# Recognizing a helix and a strand edge: nanobody variants against an oxidoreductase subunit

A protein surface that sets a helix beside an exposed strand poses two chemical problems at once. Its nonpolar side chains call for a partner of complementary shape, while its backbone amides and charged groups need polar partners to replace the water they lose. The site studied here was of this kind. It lay on the 4Fe-4S cluster-binding subunit of a molybdopterin oxidoreductase from Caldicellulosiruptor, and the binder was a 119-residue nanobody.

Target sequence: MDKITCILCPKGCSIEKREEGNETKYIGYGCSRGLEYAKDEFTQPKRILTTTIHVKGGELEFLPVRTDKPIPKRLLFDAMAILRKIEVTAPVEVGFVVVKNILDTGADVIATRKVNRKSSF

Starting nanobody: QWQLVESGGGLVQAGGSLRLSCTASGFTLSEYITGWYRQTAGNEREWVAFIVTSGNTVYADSVKGRFTISRDNAKNTVYLQMNSLKPEDTAVYYCATHPLFYRPGGTYWGQGTPVTVSS

Here is the predicted structure of the unmutated complex.
């Protein structure tokens, strides 16, 4: 990947990574925030993980969850593998923290939907 | 005072086995996702294996079939049985916890136990 589009503002700068001698340079950014974005994206691409986990005793069998900030792309499948083995017990509220600091990324995994306890009948 | 203490590291020939232990004090280990990371010189820590609160286990692809994680709740201890060891398994192994269910605090780490696998 030699070019990326900055998404921090509507300008959408096209930022390119170049190797000149022993140095790495970034060109095409319009601000210092765009430069930092490009460095992170070229060296450690990150994405928000969204998925579902198992719920015990809920009106729904699965709880939608997401990371509260982007995590390294290389860890997405690993994070899903761990989350696939986790079960929470209803009731669950929006924002409920399922796992703190997943895979030492600094990101928490949180519920994005309420799941009520299922009826006794 | 919360503590995690690892033990069981050492020097072993390729193809050999080691069993790592991680004992918790000050808290109940089974209430956390508990497991092992490893770190080689100059690299970020990488996860190895975890056991979740229900007792289910998950392994990194690089160790599946060779490593087994288990938990003894009576001893408040998690084990990592490492079989068919390879030189690339050489690392400092860290025990760690991840809080669940609105529990306070962050990740707790042990001090690490070095494992060397000679070729």
């Amino acid at each position: 990947m030699d070019k990326i589009t900055c998404i921090l503002c509507p300008k959408g700068c096209s930022i390119e990574k170049r190797e000149e001698g022993n140095e790495t340079k970034y060109i095409g950014y319009g601000c210092s925030r765009g430069l930092e974005y490009a460095k992170d994206e070229f060296t450690q691409p990150k994405r928000i993980l969204t998925t579902t986990i198992h719920v015990k005793g809920g009106e729904l069998e699965f709880l939608p969850v997401r990371t509260d900030k982007p995590i390294p792309k290389r860890l997405l499948f690993d994070a899903m593998a761990i989350l696939r083995k986790i079960e929470v017990t209803a009731p669950v509220e929006v924002g409920f923290v399922v796992v703190k600091n997943i895979l030492d990324t600094g990101a928490d995994v949180i519920a994005t939907r309420k799941v009520n306890r299922k009826s006794s009948f | 005072q919360w503590q995690l203490v690892e033990s069981g590291g050492g020097l072993v020939q390729a193809g050999g086995s080691l069993r790592l232990s991680c004992t918790a004090s000050g808290f109940t280990l089974s209430e956390y996702i508990t497991g092992w990371y490893r770190q080689t010189a100059g690299n970020e820590r990488e996860w190895v294996a975890f056991i979740v609160t229900s007792g289910n286990t998950v392994y990194a692809d690089s160790v599946k079939g060779r490593f087994t994680i288990s938990r003894d709740n009576a001893k408040n201890t998690v084990y990592l049985q490492m079989n068919s060891l390879k030189p690339e398994d050489t690392a400092v192994y860290y025990c760690a916890t991840h809080p669940l269910f609105y529990r306070p605090g962050g990740t707790y780490w042990g001090q690490g136990t070095p494992v060397t696998v000679s070729s």

Nothing was measured in a laboratory: every structure was predicted, and every effect was judged from the computed interface. Each mutation was made in the best design so far, called the template. Numbering runs sequentially along each chain and follows no antibody convention.

## Round 1: V58I

V58, in the binder's CDR2, rested against A81 and I82 of the target helix. With isoleucine engineered in, the target was predicted to find the nanobody a looser partner. No reliable pose emerged, but the helix may have left little room for an extra carbon.

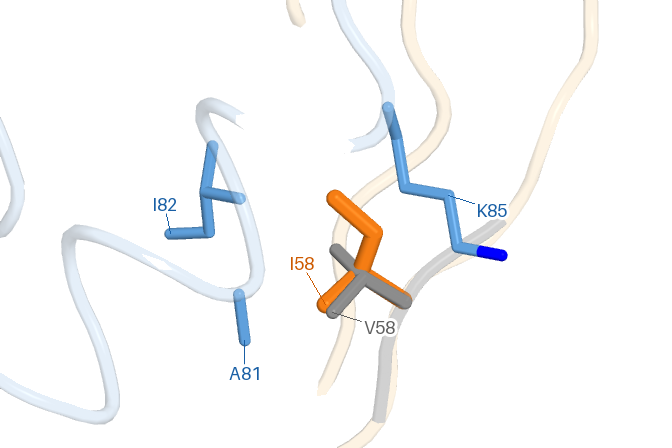
V58I overlaid on the template's pose, with the old side chain gray, the new one orange and target A81, I82 and K85 blue. Here and below, any dashes link polar atoms that lie close in one sampled model; the text follows the consensus of the predictions, so the two can differ.

## Round 2: S54F

S54 of CDR2 only grazed target K85. The S54F variant had lower predicted affinity than the template. Its placement was uncertain; possibly a large ring at this polar rim found nowhere to bury itself.

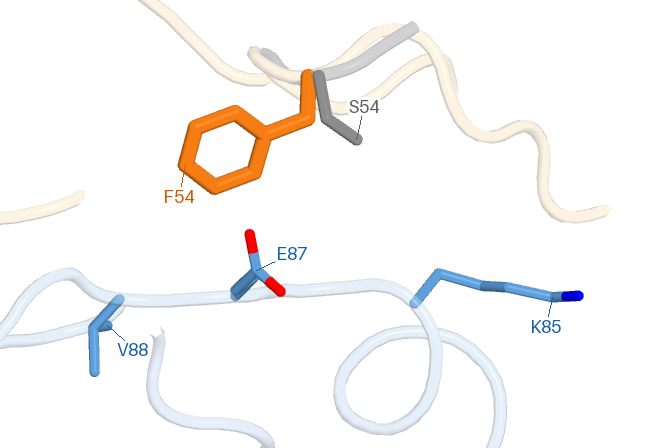
S54F on the template's pose, with target K85, E87 and V88.

## Round 3: Y102N

Y102, in CDR3, made only glancing contact with target V97. Following Y102N, the nanobody was predicted to bind far more strongly, and this variant became the template.

N102 lay against target F96 and hydrogen-bonded to the backbone of target V97 through both its main chain and its side chain. Nearby, binder F101 gained a backbone bond to target V98 and contact with target I86, which binder I33 gave up. Binder H98 also settled against target N101. The short amide probably suited the strand edge, letting the loop pair with it more closely than a bulky ring allowed.

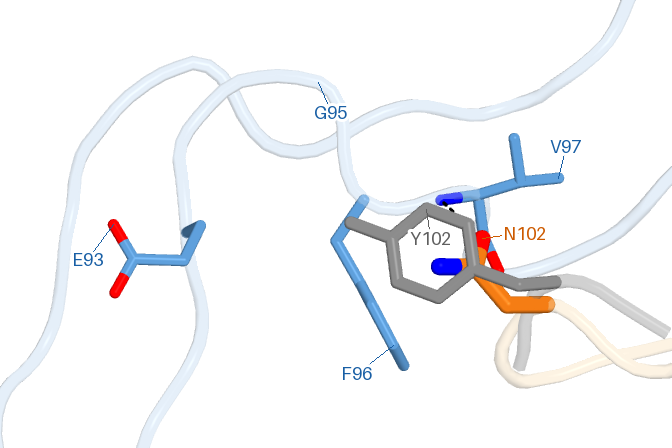
Y102N with target E93, G95, F96 and V97.

## Round 4: P99Q

P99 of CDR3 leaned on target K100, and their backbones shared a hydrogen bond. With P99Q, the modelled grip was far worse. The complex could not be modelled with confidence. Glutamine can offer the same carbonyl, so the likelier loss was the proline ring's restraint on the loop.

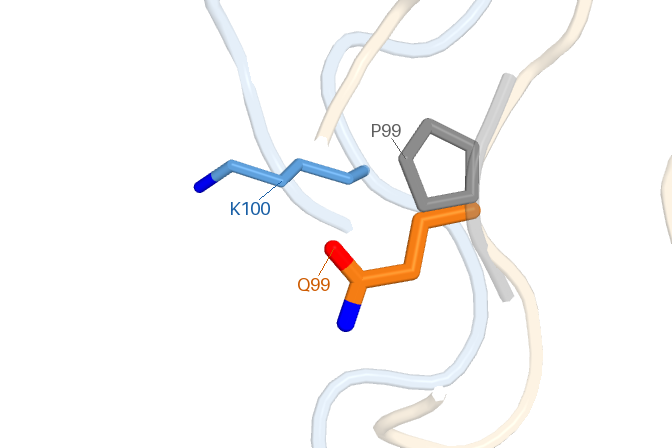
P99Q beside target K100.

## Round 5: F101I

F101 of CDR3 nestled among target I86, V88, F96 and V98 while pairing with the backbone of target V97 and V98. Given isoleucine here, the nanobody was expected to be a far looser partner. No dependable structure resulted. A smaller, branched side chain presumably could not fill the space the ring had occupied, despite being nonpolar too.

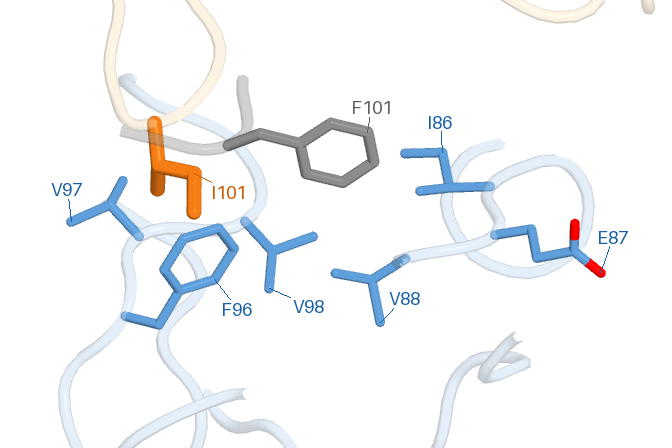
F101I on the template's pose, amid target I86, E87, V88, F96, V97 and V98.

## Round 6: T107S

T107 of CDR3 hydrogen-bonded to target N101. Predicted affinity for the serine variant fell below the template's. S107 kept that bond, and binder R45 even gained a salt bridge to target D104, so the contacts did not explain the decline. Threonine's methyl group may have helped to orient the loop.

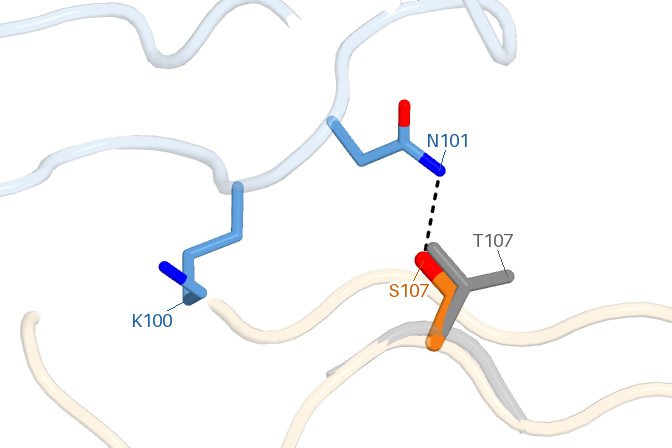
T107S with target K100 and N101.

## Round 7: F50G

F50 of CDR2 covered target I82 and L103. Following its replacement by glycine, computed binding was much weaker. No trustworthy pose was found. Removing the ring probably left a hollow over these nonpolar residues and may also have loosened the binder's own strand.

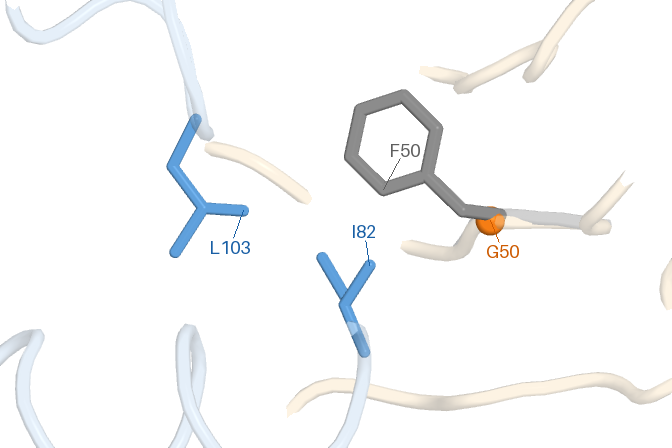
F50G on the template's pose, facing target I82 and L103.

## Round 8: N102L

Binder N102 touched target F96 and bonded to the backbone of target V97. With leucine there, the nanobody was predicted to hold the target far less well. Its contacts could not be assigned, but leucine is similar in size and lacks the amide, which suggested that side-chain hydrogen bonding mattered.

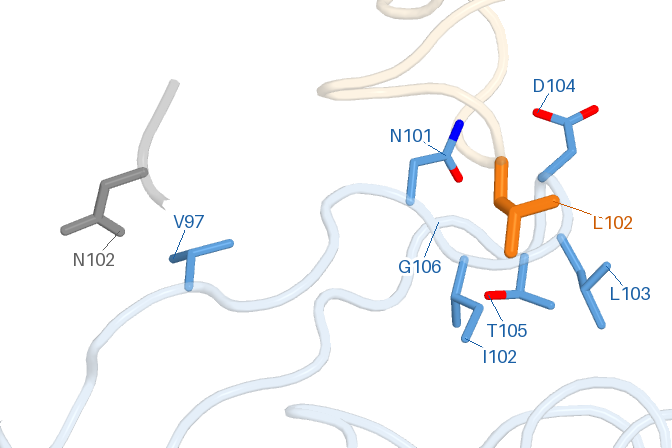
N102L on the template's pose, with target V97 and N101 through G106.

## Round 9: H98E

H98 of CDR3 bonded to the backbone of target K100 and N101 and rested on the latter. Once glutamate was introduced, the target was predicted to find a much looser partner. The binding geometry was unresolved. A carboxylate cannot donate hydrogen bonds as histidine can, and target D104 may have repelled it.

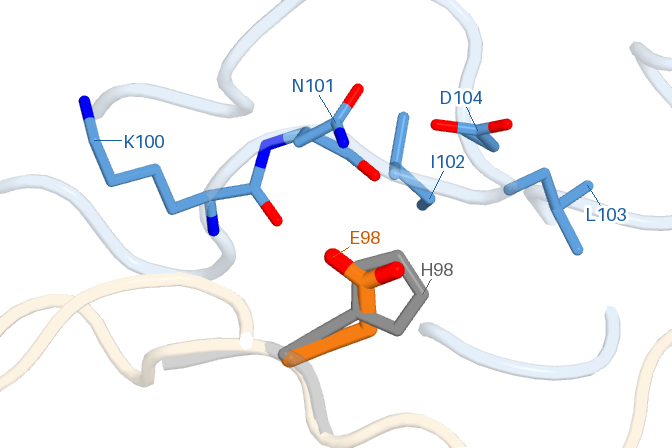
H98E on the template's pose, with target K100 through D104.

## Round 10: I33Y

I33, in CDR1, contacted target V99. The tyrosine variant's computed affinity was far below the template's. Y33 reached both I82 and V99 of the target, while binder V58 lost contact with target K85. The long ring may have crowded the interface or carried its hydroxyl into nonpolar surroundings.

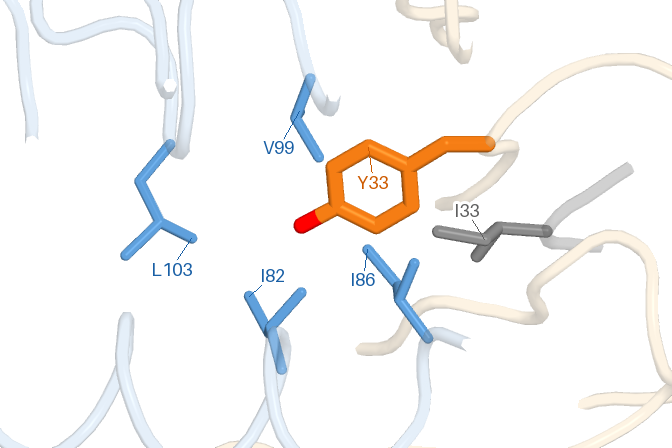
I33Y with target I82, I86, V99 and L103.

## Round 11: V52F

V52 of CDR2 lay along target K85. Following V52F, the nanobody was expected to bind far more weakly. Without a credible pose the cause remained uncertain, though a ring may have been too large to fit against the helix.

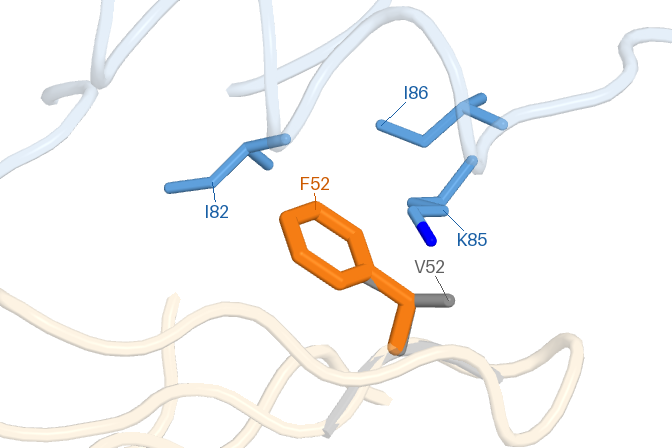
V52F on the template's pose, near target I82, K85 and I86.

## Round 12: I33L

Binder I33 still rested on target V99 in the template. With leucine in its place, the predicted grip improved, and I33L joined Y102N in the template. L33 contacted target I82 instead of V99. Moving the branch one carbon outward probably gave a better fit to the helix without adding volume or polarity.

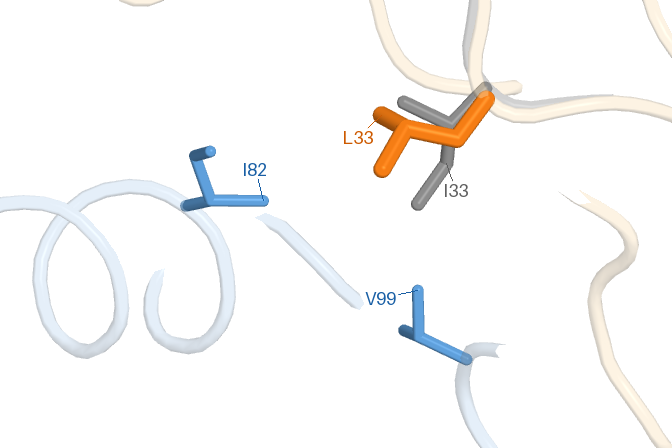
I33L with target I82 and V99, the earlier binder overlaid on the variant's pose.

## Round 13: N102V

Binder N102 retained its contact with target F96 and its bonds to target V97. Engineering in valine made the nanobody a far looser partner in the prediction. The variant could not be placed reliably. Tyrosine, leucine and valine all trailed asparagine despite their different sizes, which again pointed to the amide.

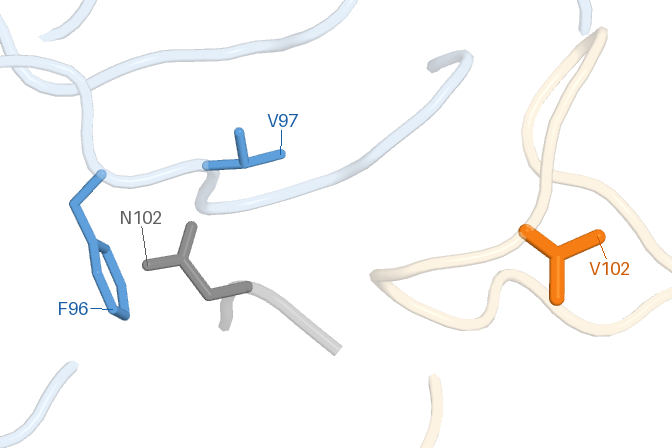
N102V on the template's pose, beside target F96 and V97.

## Round 14: S54D

Binder S54 remained at the fringe of target K85. The aspartate variant's predicted affinity was similar to that of the template, which was kept. D54 likewise only brushed the lysine and formed no salt bridge.

Binder V52 gained contact with target I86, and binder E44 no longer sat near the like charge of target E41. However, binder L33 and V58 lost their respective contacts with target I82 and K85. These shifts may have cancelled out.

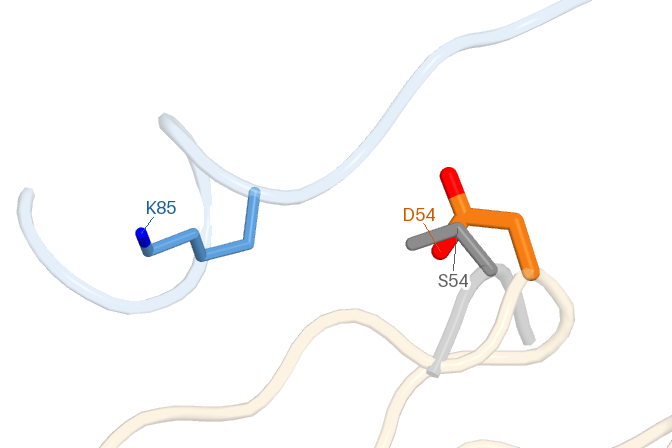
S54D beside target K85.

## Round 15: H98E

In the template now carrying L33, binder H98 still touched target N101 and bonded to the backbone there and at K100. With H98E, the modelled hold on the target was far worse, and again no pose was convincing. The apparent need for a hydrogen-bond donor had persisted through the change in CDR1.

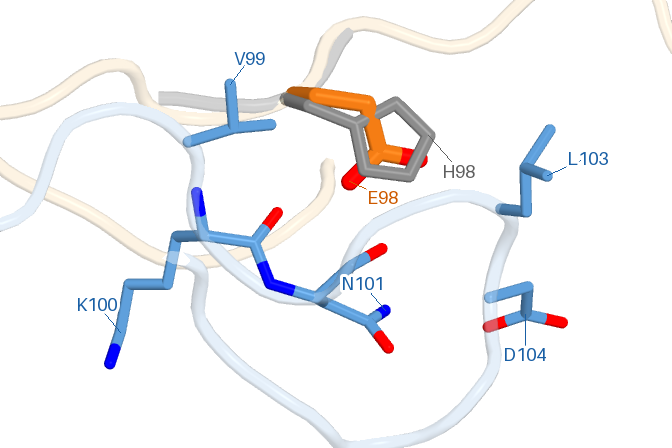
H98E on the template's pose, with target V99, K100, N101, L103 and D104.

## Round 16: L33F

L33 of CDR1 sat against target I82. Following L33F, the nanobody was predicted to bind more weakly. F33 kept that contact and binder N56 gained a hydrogen bond to the backbone of target K85, but binder V52 and V58 both lost their packing against that lysine. Since both aromatic residues tried here disturbed CDR2 contacts, bulk seemed a likelier cause than tyrosine's hydroxyl alone.

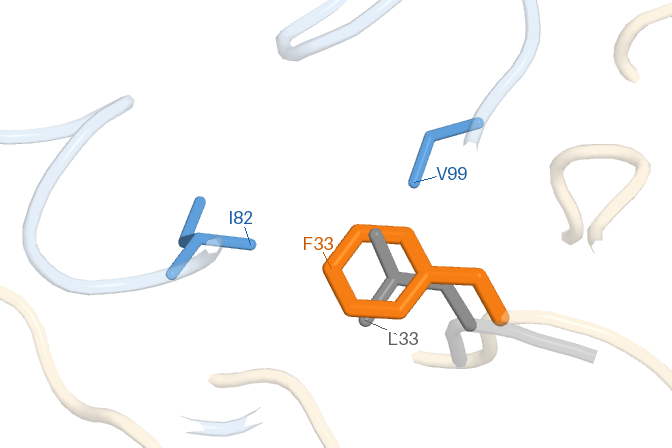
L33F with target I82 and V99.

## The final design: I33L/Y102N

The best design of the series carried I33L/Y102N. It ranked far above the start in predicted binding, and its interface was modelled with confidence.

Final nanobody: QWQLVESGGGLVQAGGSLRLSCTASGFTLSEYLTGWYRQTAGNEREWVAFIVTSGNTVYADSVKGRFTISRDNAKNTVYLQMNSLKPEDTAVYYCATHPLFNRPGGTYWGQGTPVTVSS

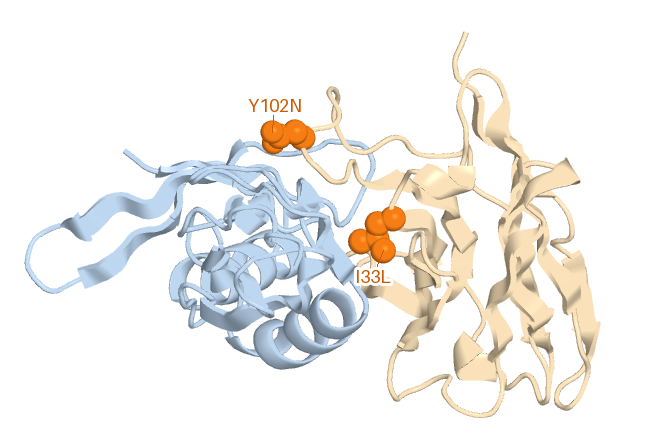
The whole complex, with the target pale blue, the binder pale orange and the I33L/Y102N side chains as orange spheres.

## What this target asked of a binder

Along the target strand, the predictions favored a CDR3 that paired backbone to backbone. The preferred binder residues were a hydrogen-bonding histidine at 98, a rigid proline at 99, a phenylalanine at 101 to fill the nonpolar patch, an asparagine at 102 to engage the strand edge, and threonine over serine at 107.

Against the helix, they favored closely sized nonpolar groups on the binder: leucine at 33, phenylalanine at 50, and valines at 52 and 58. Peripheral position 54 accepted serine or aspartate. Framework residues Y37, E44, W47 and W109 completed the modelled interface around target R74, D78, L103 and D104, although none was varied.

The predictions argued against aromatic rings at binder positions 33, 52 and 54, extra bulk at 58, loss of the rings at 50, 99 or 101, glutamate at 98, and tyrosine or aliphatic side chains at 102.